# A nanobody against a Runella response regulator

The target was a DNA-binding response regulator from Runella, possibly just one domain of it. The site lay across its strands and adjoining helices and loops. All structures and outcomes here came from computation and may not reflect real binding.

Target sequence: MYMLFIADDHRLFVDGLRFIIDYATDYKLAGVVHNGHEVMPFLKKQPIDVLLLDIDLPGKSGKEVAIEVKRHYPKDELLLVKE

Starting nanobody: QVQLQESGGGLVQAGGSLRLSCAASERTPRILVEGWFRQGPGKEREFAAAIIIPIGRTYYADSVKGRFTISRDNDKNTVYLQMNSLKPDDTAVYYCAALKLGGMNELLSESDYNYWGQGTQVTVSS

Structure prediction before any mutation:
């Protein structure tokens, strides 16, 4: 079981996405945030395995977030995506 | 070790359609992305399409957006590329690729894809 965290500006699909992920994959959705400033506070509260990270994230850019996550949570796996 | 096998390539007239398939030999939970790259005559290999397996989200190169559709059959462990409205410029060897997470990876970065098929030729004639 892998804990997936999503940092992405898309707000409209979370409920449907959680159902699909939790029932149909080897992943469980740990959470979704929509602003770069929300990423590190989330990680302090909950361990994850995989962060799906939008490069064009509002607030703090995905590139800046990736550097910070890699520094403080080096075991977390990151997938960077660009719209 | 995951092995990828493409099929469905061939010769088609401009305006026609083809469907490529990519079967994976086994399911590996840490493979998060499956996608397609292509290499035209005398050109560098380029990204065409990808799907993020757990969430079903798709990404396309601008050159194929609206004409190509990537999809996945989880039960068959197979990814498809439906190619419509084909143009001569779509002539290329098409490679299936898979990205297994390792540290920090980028969906659009060819070098981050760990597993590759042998390629299947698509030729679009005038």
């Amino acid at each position: 079981m892998y804990m997936l965290f999503i940092a992405d500006d898309h707000r409209l699909f979370v409920d449907g996405l959680r159902f699909i992920i939790d029932y149909a994959t080897d992943y469980k959705l740990a959470g979704v945030v929509h602003n770069g400033h929300e990423v590190m506070p989330f990680l302090k509260k909950q361990p994850i395995d995989v962060l799906l990270l939008d490069i064009d994230l509002p607030g703090k850019s995905g590139k800046e977030v990736a550097i910070e996550v890699k520094r403080h949570y080096p075991k977390d796996e990151l997938l960077l995506v660009k719209e | 070790q995951v092995q990828l096998q493409e099929s469905g390539g061939g010769l088609v007239q401009a305006g026609g359609s083809l469907r490529l398939s990519c079967a994976a030999s086994e399911r590996t939970p840490r493979i998060l992305v499956e996608g397609w790259f292509r290499q035209g005559p005398g050109k560098e290999r380029e990204f065409a399409a990808a799907i993020i397996i757990p969430i079903g989200r798709t990404y396309y190169a601008d050159s194929v957006k609206g004409r190509f559709t990537i999809s996945r059959d989880n039960d068959k462990n197979t990814v498809y590329l439906q190619m419509n409205s084909l143009k001569p410029d779509d002539t290329a060897v098409y490679y299936c690729a898979a990205l297994k997470l390792g540290g920090m990876n980028e969906l659009l970065s060819e070098s981050d894809y760990n597993y590759w098929g042998q390629g299947t030729q698509v030729t679009v004639s005038s």

Numbering runs sequentially along each chain, not by an antibody scheme. Initially, the binder's CDR1 loop rested against target Tyr2, Asp26 and Tyr27, while CDR2 reached Asp8, Leu17 and Leu52. CDR3 paired like an extra strand with the backbone of target Leu78 and Leu80. Each candidate carried substitutions in the running best, initially this starting nanobody.

## The CDR3 strand and its neighbouring loops

The first candidate changed leucine 99 to isoleucine and leucine 107 to glutamate, both in CDR3, and predicted binding was severely impaired. Binder Leu99 had only grazed target Leu79, whereas Leu107 had lain against target Val81. No reliable pose emerged, though a charge beside that valine was plausibly costly.

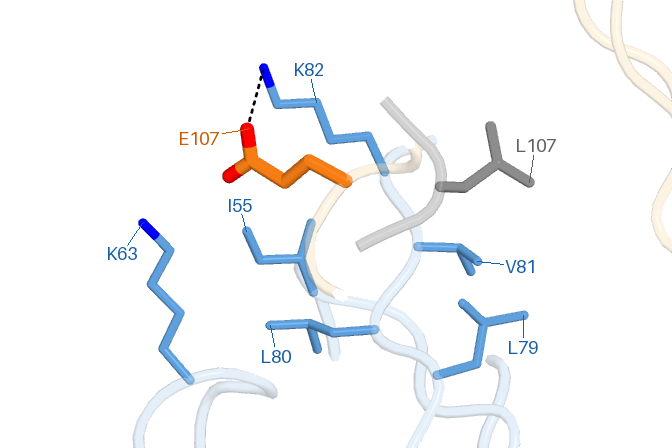
Leucine 107 to glutamate near target Leu79, Leu80, Val81 and Lys82, with the old side chain gray, the new one orange and target residues blue. The close-ups each come from a single predicted structure, whose polar contacts are dashed; the text goes by what most predictions agree on, which may be fewer bonds.

With leucine 32 to glutamate in CDR1 and isoleucine 52 to glycine in CDR2, predicted affinity trailed the running best by far. Both original side chains had covered target Leu79, and the model could no longer place the binder confidently. Charging one and deleting the other probably spoiled that hydrophobic cover.

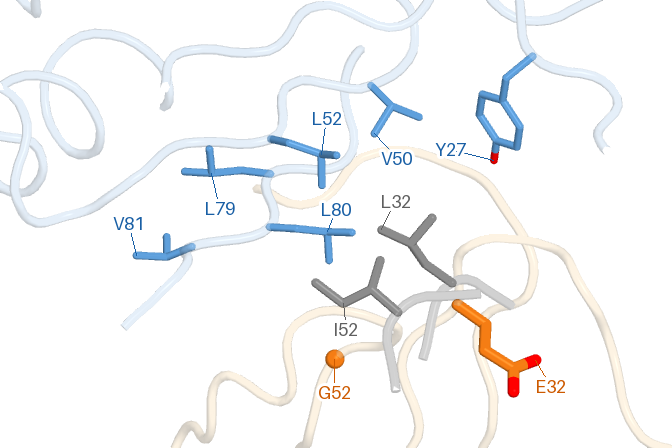
Leucine 32 to glutamate and isoleucine 52 to glycine, near target Tyr27, Leu52 and Leu79.

Next came proline 29 to phenylalanine in CDR1 and glycine 102 to arginine in CDR3: modelled binding deteriorated. The proline had touched target Tyr2 and Asp26 and hydrogen-bonded through its backbone to Tyr27. Phenylalanine kept only the Asp26 contact, and the arginine found no lasting partner.

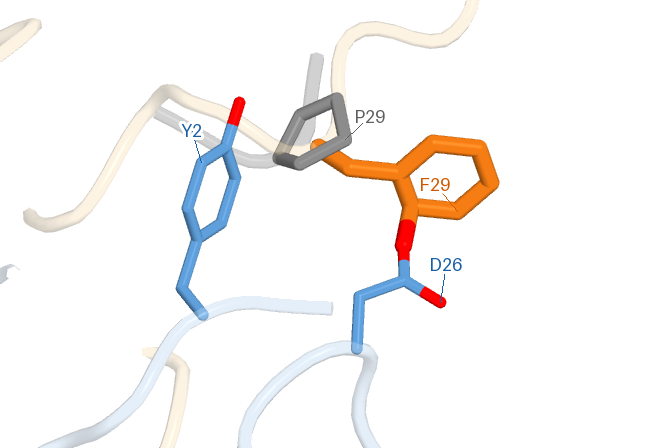
Proline 29 to phenylalanine, beside target Tyr2 and Asp26.

Changing arginine 57 to isoleucine in CDR2 and asparagine 105 to leucine in CDR3 brought a large predicted impairment. The arginine had formed a salt bridge with target Asp8 and a hydrogen bond with His10, while the asparagine belonged to the paired strand. Without a dependable pose, their effects could not be traced.

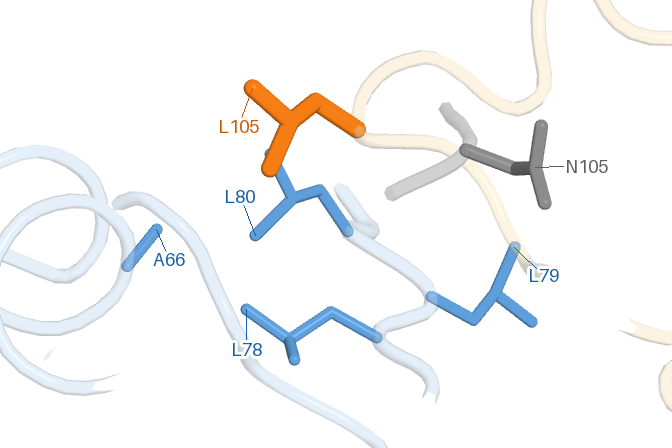
Asparagine 105 to leucine, laid onto the earlier design's pose near target Leu78, Leu79 and Leu80.

The affinity computed for glycine 102 to asparagine with glycine 103 to serine fell far below the running best. The serine kept the backbone bonds to target Glu77 and Leu78 and added a hydrogen bond to Lys70, while the asparagine merely brushed Glu77. These contacts did not explain the drop.

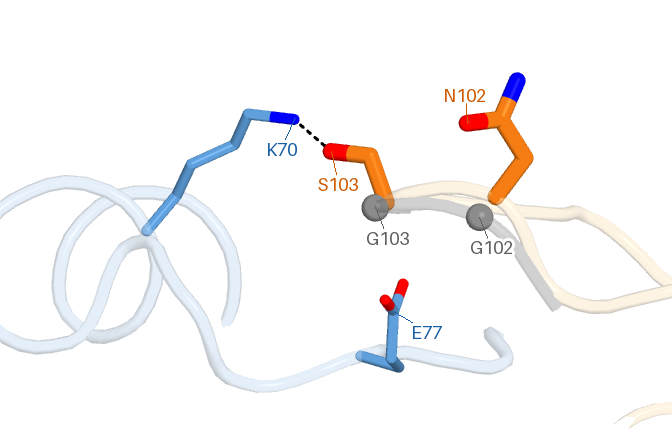
Glycine 102 to asparagine and glycine 103 to serine, near target Lys70 and Glu77.

## CDR2 and the flanks of the strand

Arginine 57 to tryptophan with glycine 103 to glutamine improved predicted binding, and this candidate became the running best. The tryptophan gave up the salt bridge but spread across target Ile6, Asp8, Arg11, Phe13, Leu17 and Leu52, a largely hydrophobic patch that would suit a broad ring. Binder Thr58 and Tyr59 now met target Arg11. The glutamine traded a bond to target Glu77 for hydrogen bonds to Lys70 and the Pro74 backbone. Either substitution could have contributed.

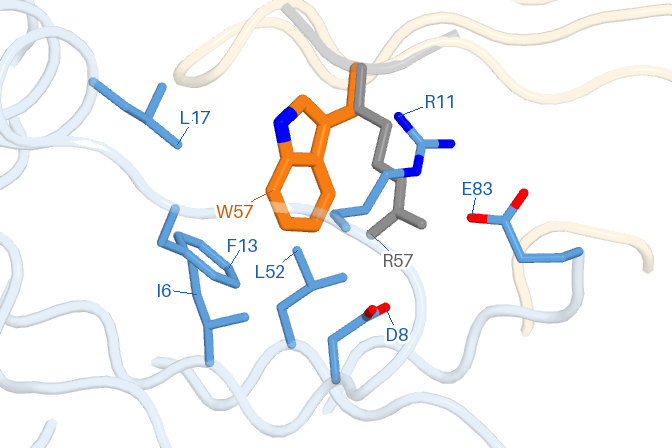
Arginine 57 to tryptophan, among target Ile6, Asp8, Arg11, Phe13, Leu17 and Leu52.

The binder then took proline 29 to lysine and tryptophan 57 to aspartate, and expected binding suffered greatly. The aspartate formed a salt bridge with target Arg11, but abandoned the hydrophobic patch and sat near the like-charged Asp8. The lysine lost the proline's contact with target Asp26.

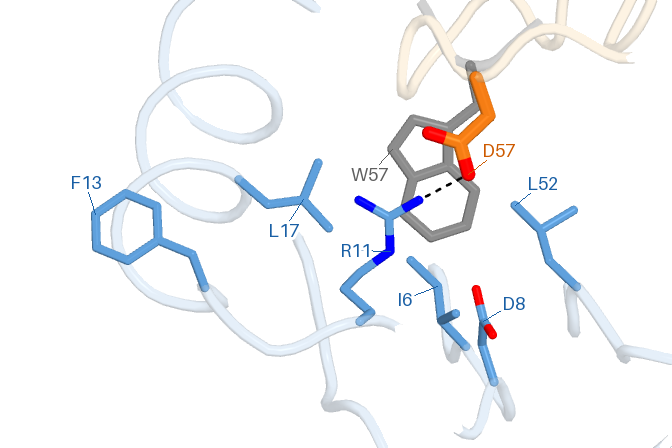
Tryptophan 57 to aspartate, near target Asp8, Arg11, Phe13 and Leu17.

With leucine 107 to isoleucine and leucine 108 to aspartate, predicted affinity exceeded the running best, and both were carried forward. The isoleucine let go of target Leu79 but kept Val81 and the backbone bond to Leu80. Position 108 left target Lys82, and binder Asn105 gained a hydrogen bond to the Leu78 backbone. Better strand seating was possible, but the contacts offered little explanation.

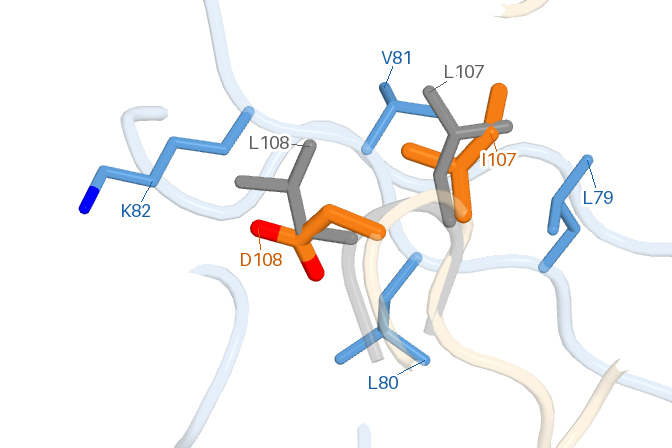
Leucine 107 to isoleucine and leucine 108 to aspartate, beside target Leu79, Leu80, Val81 and Lys82.

Tryptophan 57 to leucine with glycine 102 to leucine followed: modelled binding deteriorated sharply. Binder Leu57 scarcely reached target Leu17, suggesting that hydrophobicity without the ring's size could not cover the patch. Leu102 only skimmed target Glu77, and binder Pro29 lost its hold on Asp26 and Tyr27.

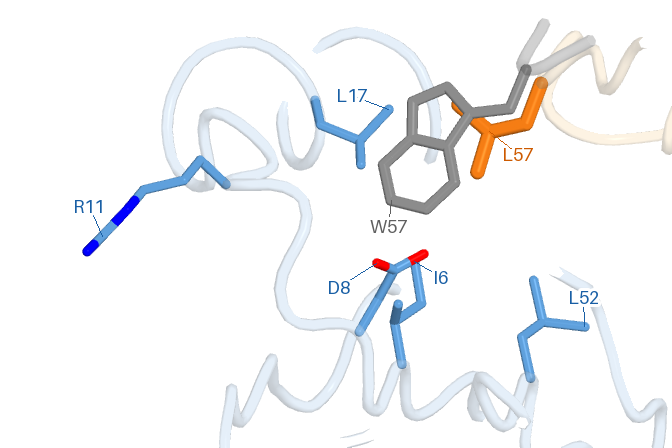
Tryptophan 57 to leucine, near target Ile6, Asp8, Arg11, Leu17 and Leu52.

## The loop tips

Changing arginine 27 to isoleucine in CDR1 and proline 54 to isoleucine in CDR2 enhanced predicted binding, giving a new running best. Binder position 27 made no persistent contact in either form. Ile54 kept the proline's contact with target Tyr27 and extended to Thr25, a plausible but unisolated source of the gain.

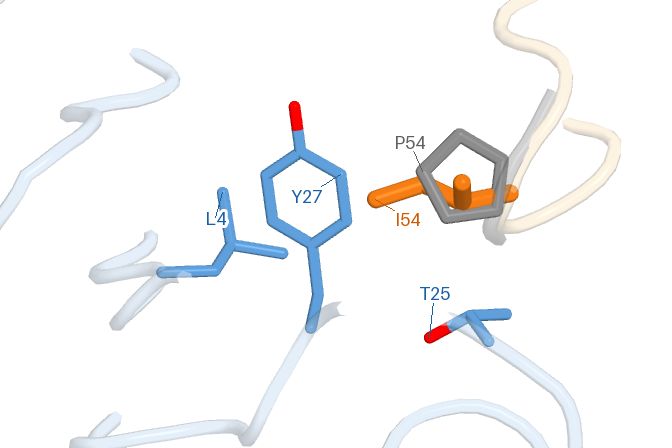
Proline 54 to isoleucine, near target Leu4, Thr25 and Tyr27.

The affinity predicted for leucine 101 to histidine with glutamine 103 to tyrosine lagged far behind the running best. The more polar histidine left target Val50 for Glu77. The tyrosine lay against target Lys70 and Leu78 but lost the glutamine's bonds to the Pro74 and Leu78 backbones. The whole pose shifted, loosening CDR1 too.

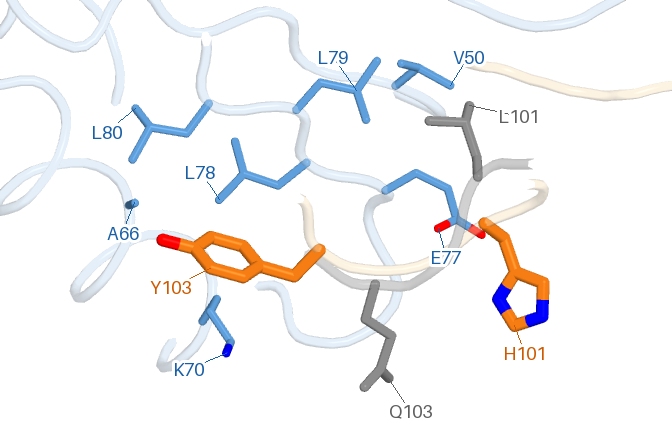
Leucine 101 to histidine and glutamine 103 to tyrosine, near target Val50, Lys70, Glu77 and Leu78.

Reverting tryptophan 57 to arginine and glutamine 103 to glycine weakened computed binding. The salt bridge to target Asp8 returned, but the hydrophobic packing, the neighbouring contacts with Arg11 and the bond to Pro74 vanished. This supported the earlier pair without separating its members.

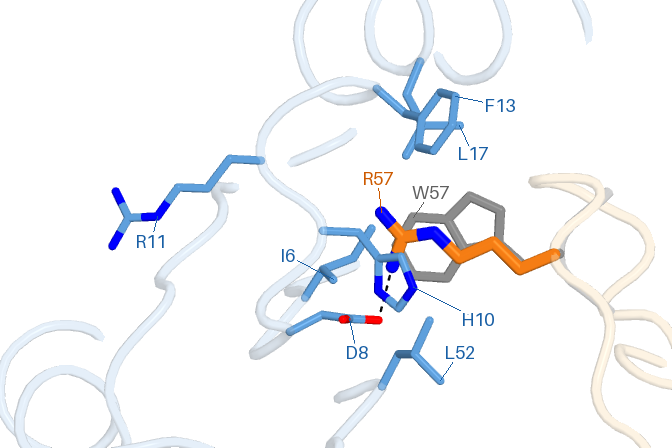
Tryptophan 57 to arginine, near target Asp8, His10, Arg11 and Phe13.

## Around the target's C-terminal strand

The next candidate changed tyrosine 59 to tryptophan in CDR2 and leucine 99 to glutamine, and predicted binding was impaired. The larger ring kept target Arg11 and Val81 but exchanged Glu83 for a hydrogen bond to the Lys82 backbone. Position 99 stayed marginal. Binder Lys65 and Asn105 lost hydrogen bonds, perhaps outweighing the new one.

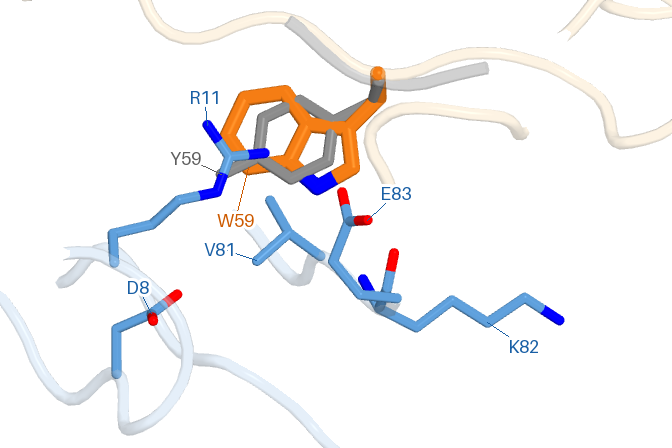
Tyrosine 59 to tryptophan, near target Arg11, Val81, Lys82 and Glu83.

With isoleucine 52 to leucine and threonine 58 to tyrosine, expected affinity was far lower than that of the running best. The binder's new leucine still touched the target's Leu52 but no longer Leu79, suggesting that branching mattered here. The tyrosine merely preserved the backbone bond to target Arg11.

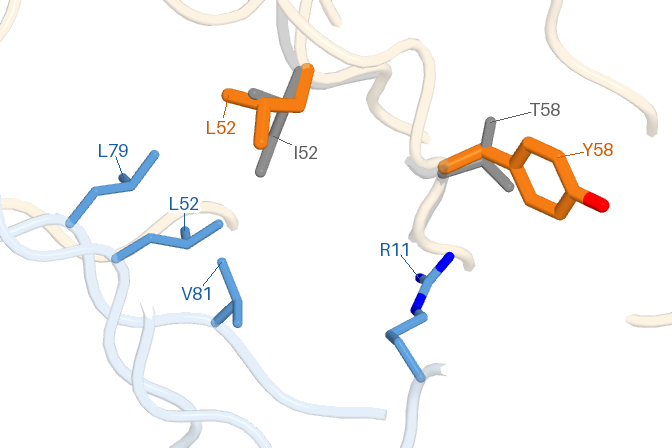
Isoleucine 52 to leucine and threonine 58 to tyrosine, near target Arg11, Leu52 and Leu79.

Proline 29 to valine with asparagine 105 to methionine came next: modelled binding declined. The valine held none of the proline's contacts with target Tyr2, Asp26 and Tyr27. The methionine maintained strand pairing but lost the asparagine's side-chain bond to target Leu78 and its contact with Leu79.

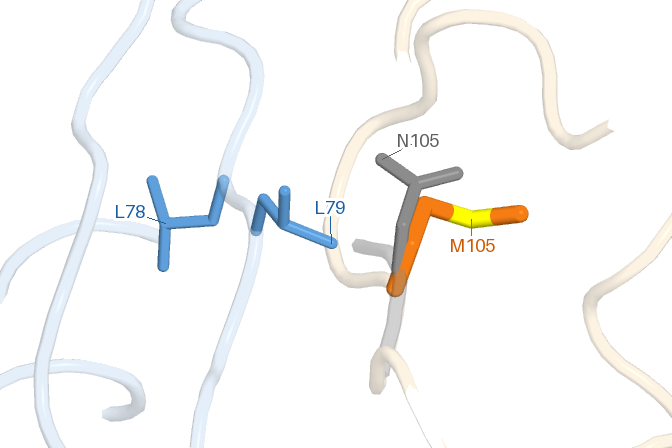
Asparagine 105 to methionine, beside target Leu78 and Leu79.

Combining proline 29 to valine with tyrosine 59 to arginine caused a large predicted loss. The valine again disengaged. The arginine kept target Val81 and bonded to the Lys82 backbone, but lost Arg11 and Glu83. Binder Trp57 also left Arg11, which the added positive charge may have repelled.

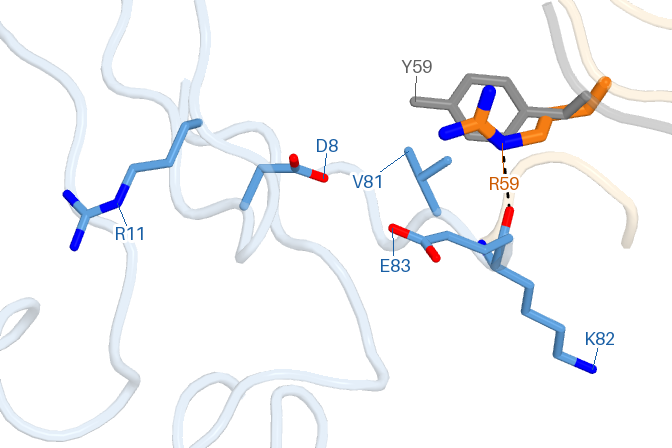
Tyrosine 59 to arginine, near target Arg11, Val81, Lys82 and Glu83.

The affinity computed for tyrosine 59 to glycine with asparagine 105 to arginine fell short of the running best. Glycine gave up the ring's packing, and binder Trp57 and Ile52 slipped off target Leu52. Arginine, like methionine, kept only the backbone pairing with target Leu78 and Leu80.

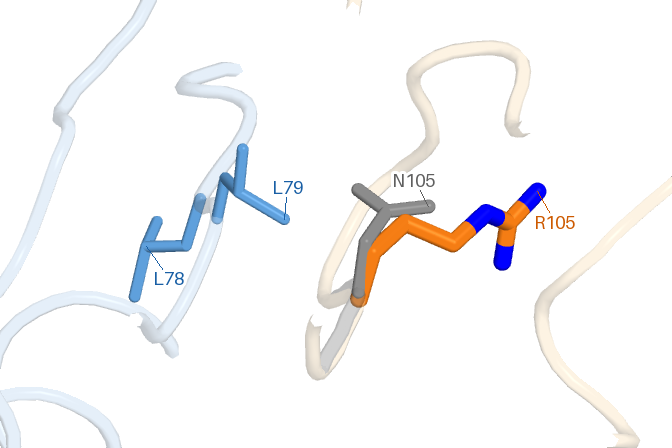
Asparagine 105 to arginine, beside target Leu78 and Leu79.

With tyrosine 59 to glutamine and leucine 101 to histidine, predicted binding deteriorated steeply. The glutamine moved from target Arg11, Val81 and Glu83 to Lys82, and the histidine again left Val50 for Glu77. Both made hydrogen bonds, which apparently did not repay the lost packing.

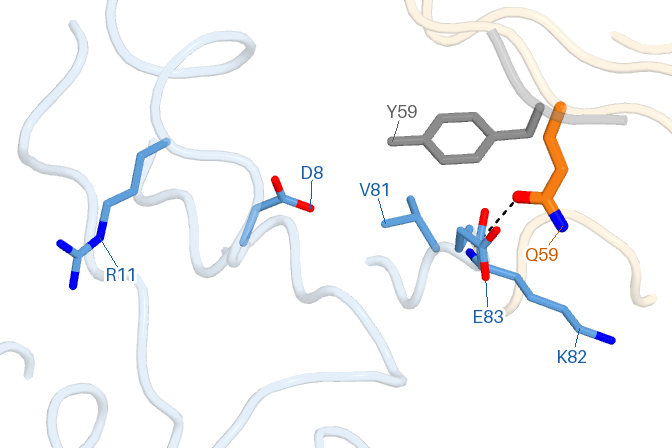
Tyrosine 59 to glutamine, near target Arg11, Val81, Lys82 and Glu83.

## The interface as a whole

The best design carried Ile27, Ile54, Trp57, Gln103, Ile107 and Asp108. It was predicted to bind far better than the starting nanobody, with a confidently modelled interface.

Final nanobody: QVQLQESGGGLVQAGGSLRLSCAASEITPRILVEGWFRQGPGKEREFAAAIIIIIGWTYYADSVKGRFTISRDNDKNTVYLQMNSLKPDDTAVYYCAALKLGQMNEIDSESDYNYWGQGTQVTVSS

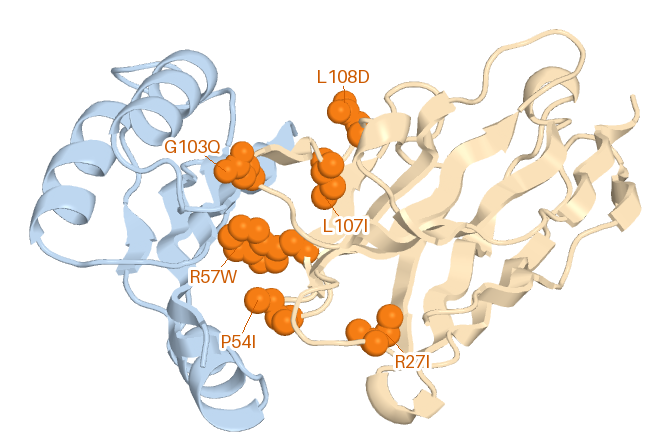
The whole final complex, with the target pale blue, the binder pale orange and side chains that differ from the start as orange spheres.

Because substitutions came in pairs, preferences at single positions remained inferences. The predictions favored a CDR3 strand paired with target Leu78 and Leu80, with binder Gln103 and Asn105 adding side-chain hydrogen bonds to the target backbone. In CDR2 they favored a large aromatic, Trp57, over target Ile6, Phe13, Leu17 and Leu52, with binder Tyr59 spanning Arg11, Val81 and Glu83.

Aliphatic side chains suited the surrounding surface: binder Leu32 and Ile54 on target Tyr27, Ile52 on Leu52 and Leu79, Leu101 on Val50, and Ile107 on Val81. The models also favored keeping binder Pro29 and Gly102. They argued against placing charges on hydrophobic contacts, shrinking Trp57, or giving up packing for a lone hydrogen bond or salt bridge.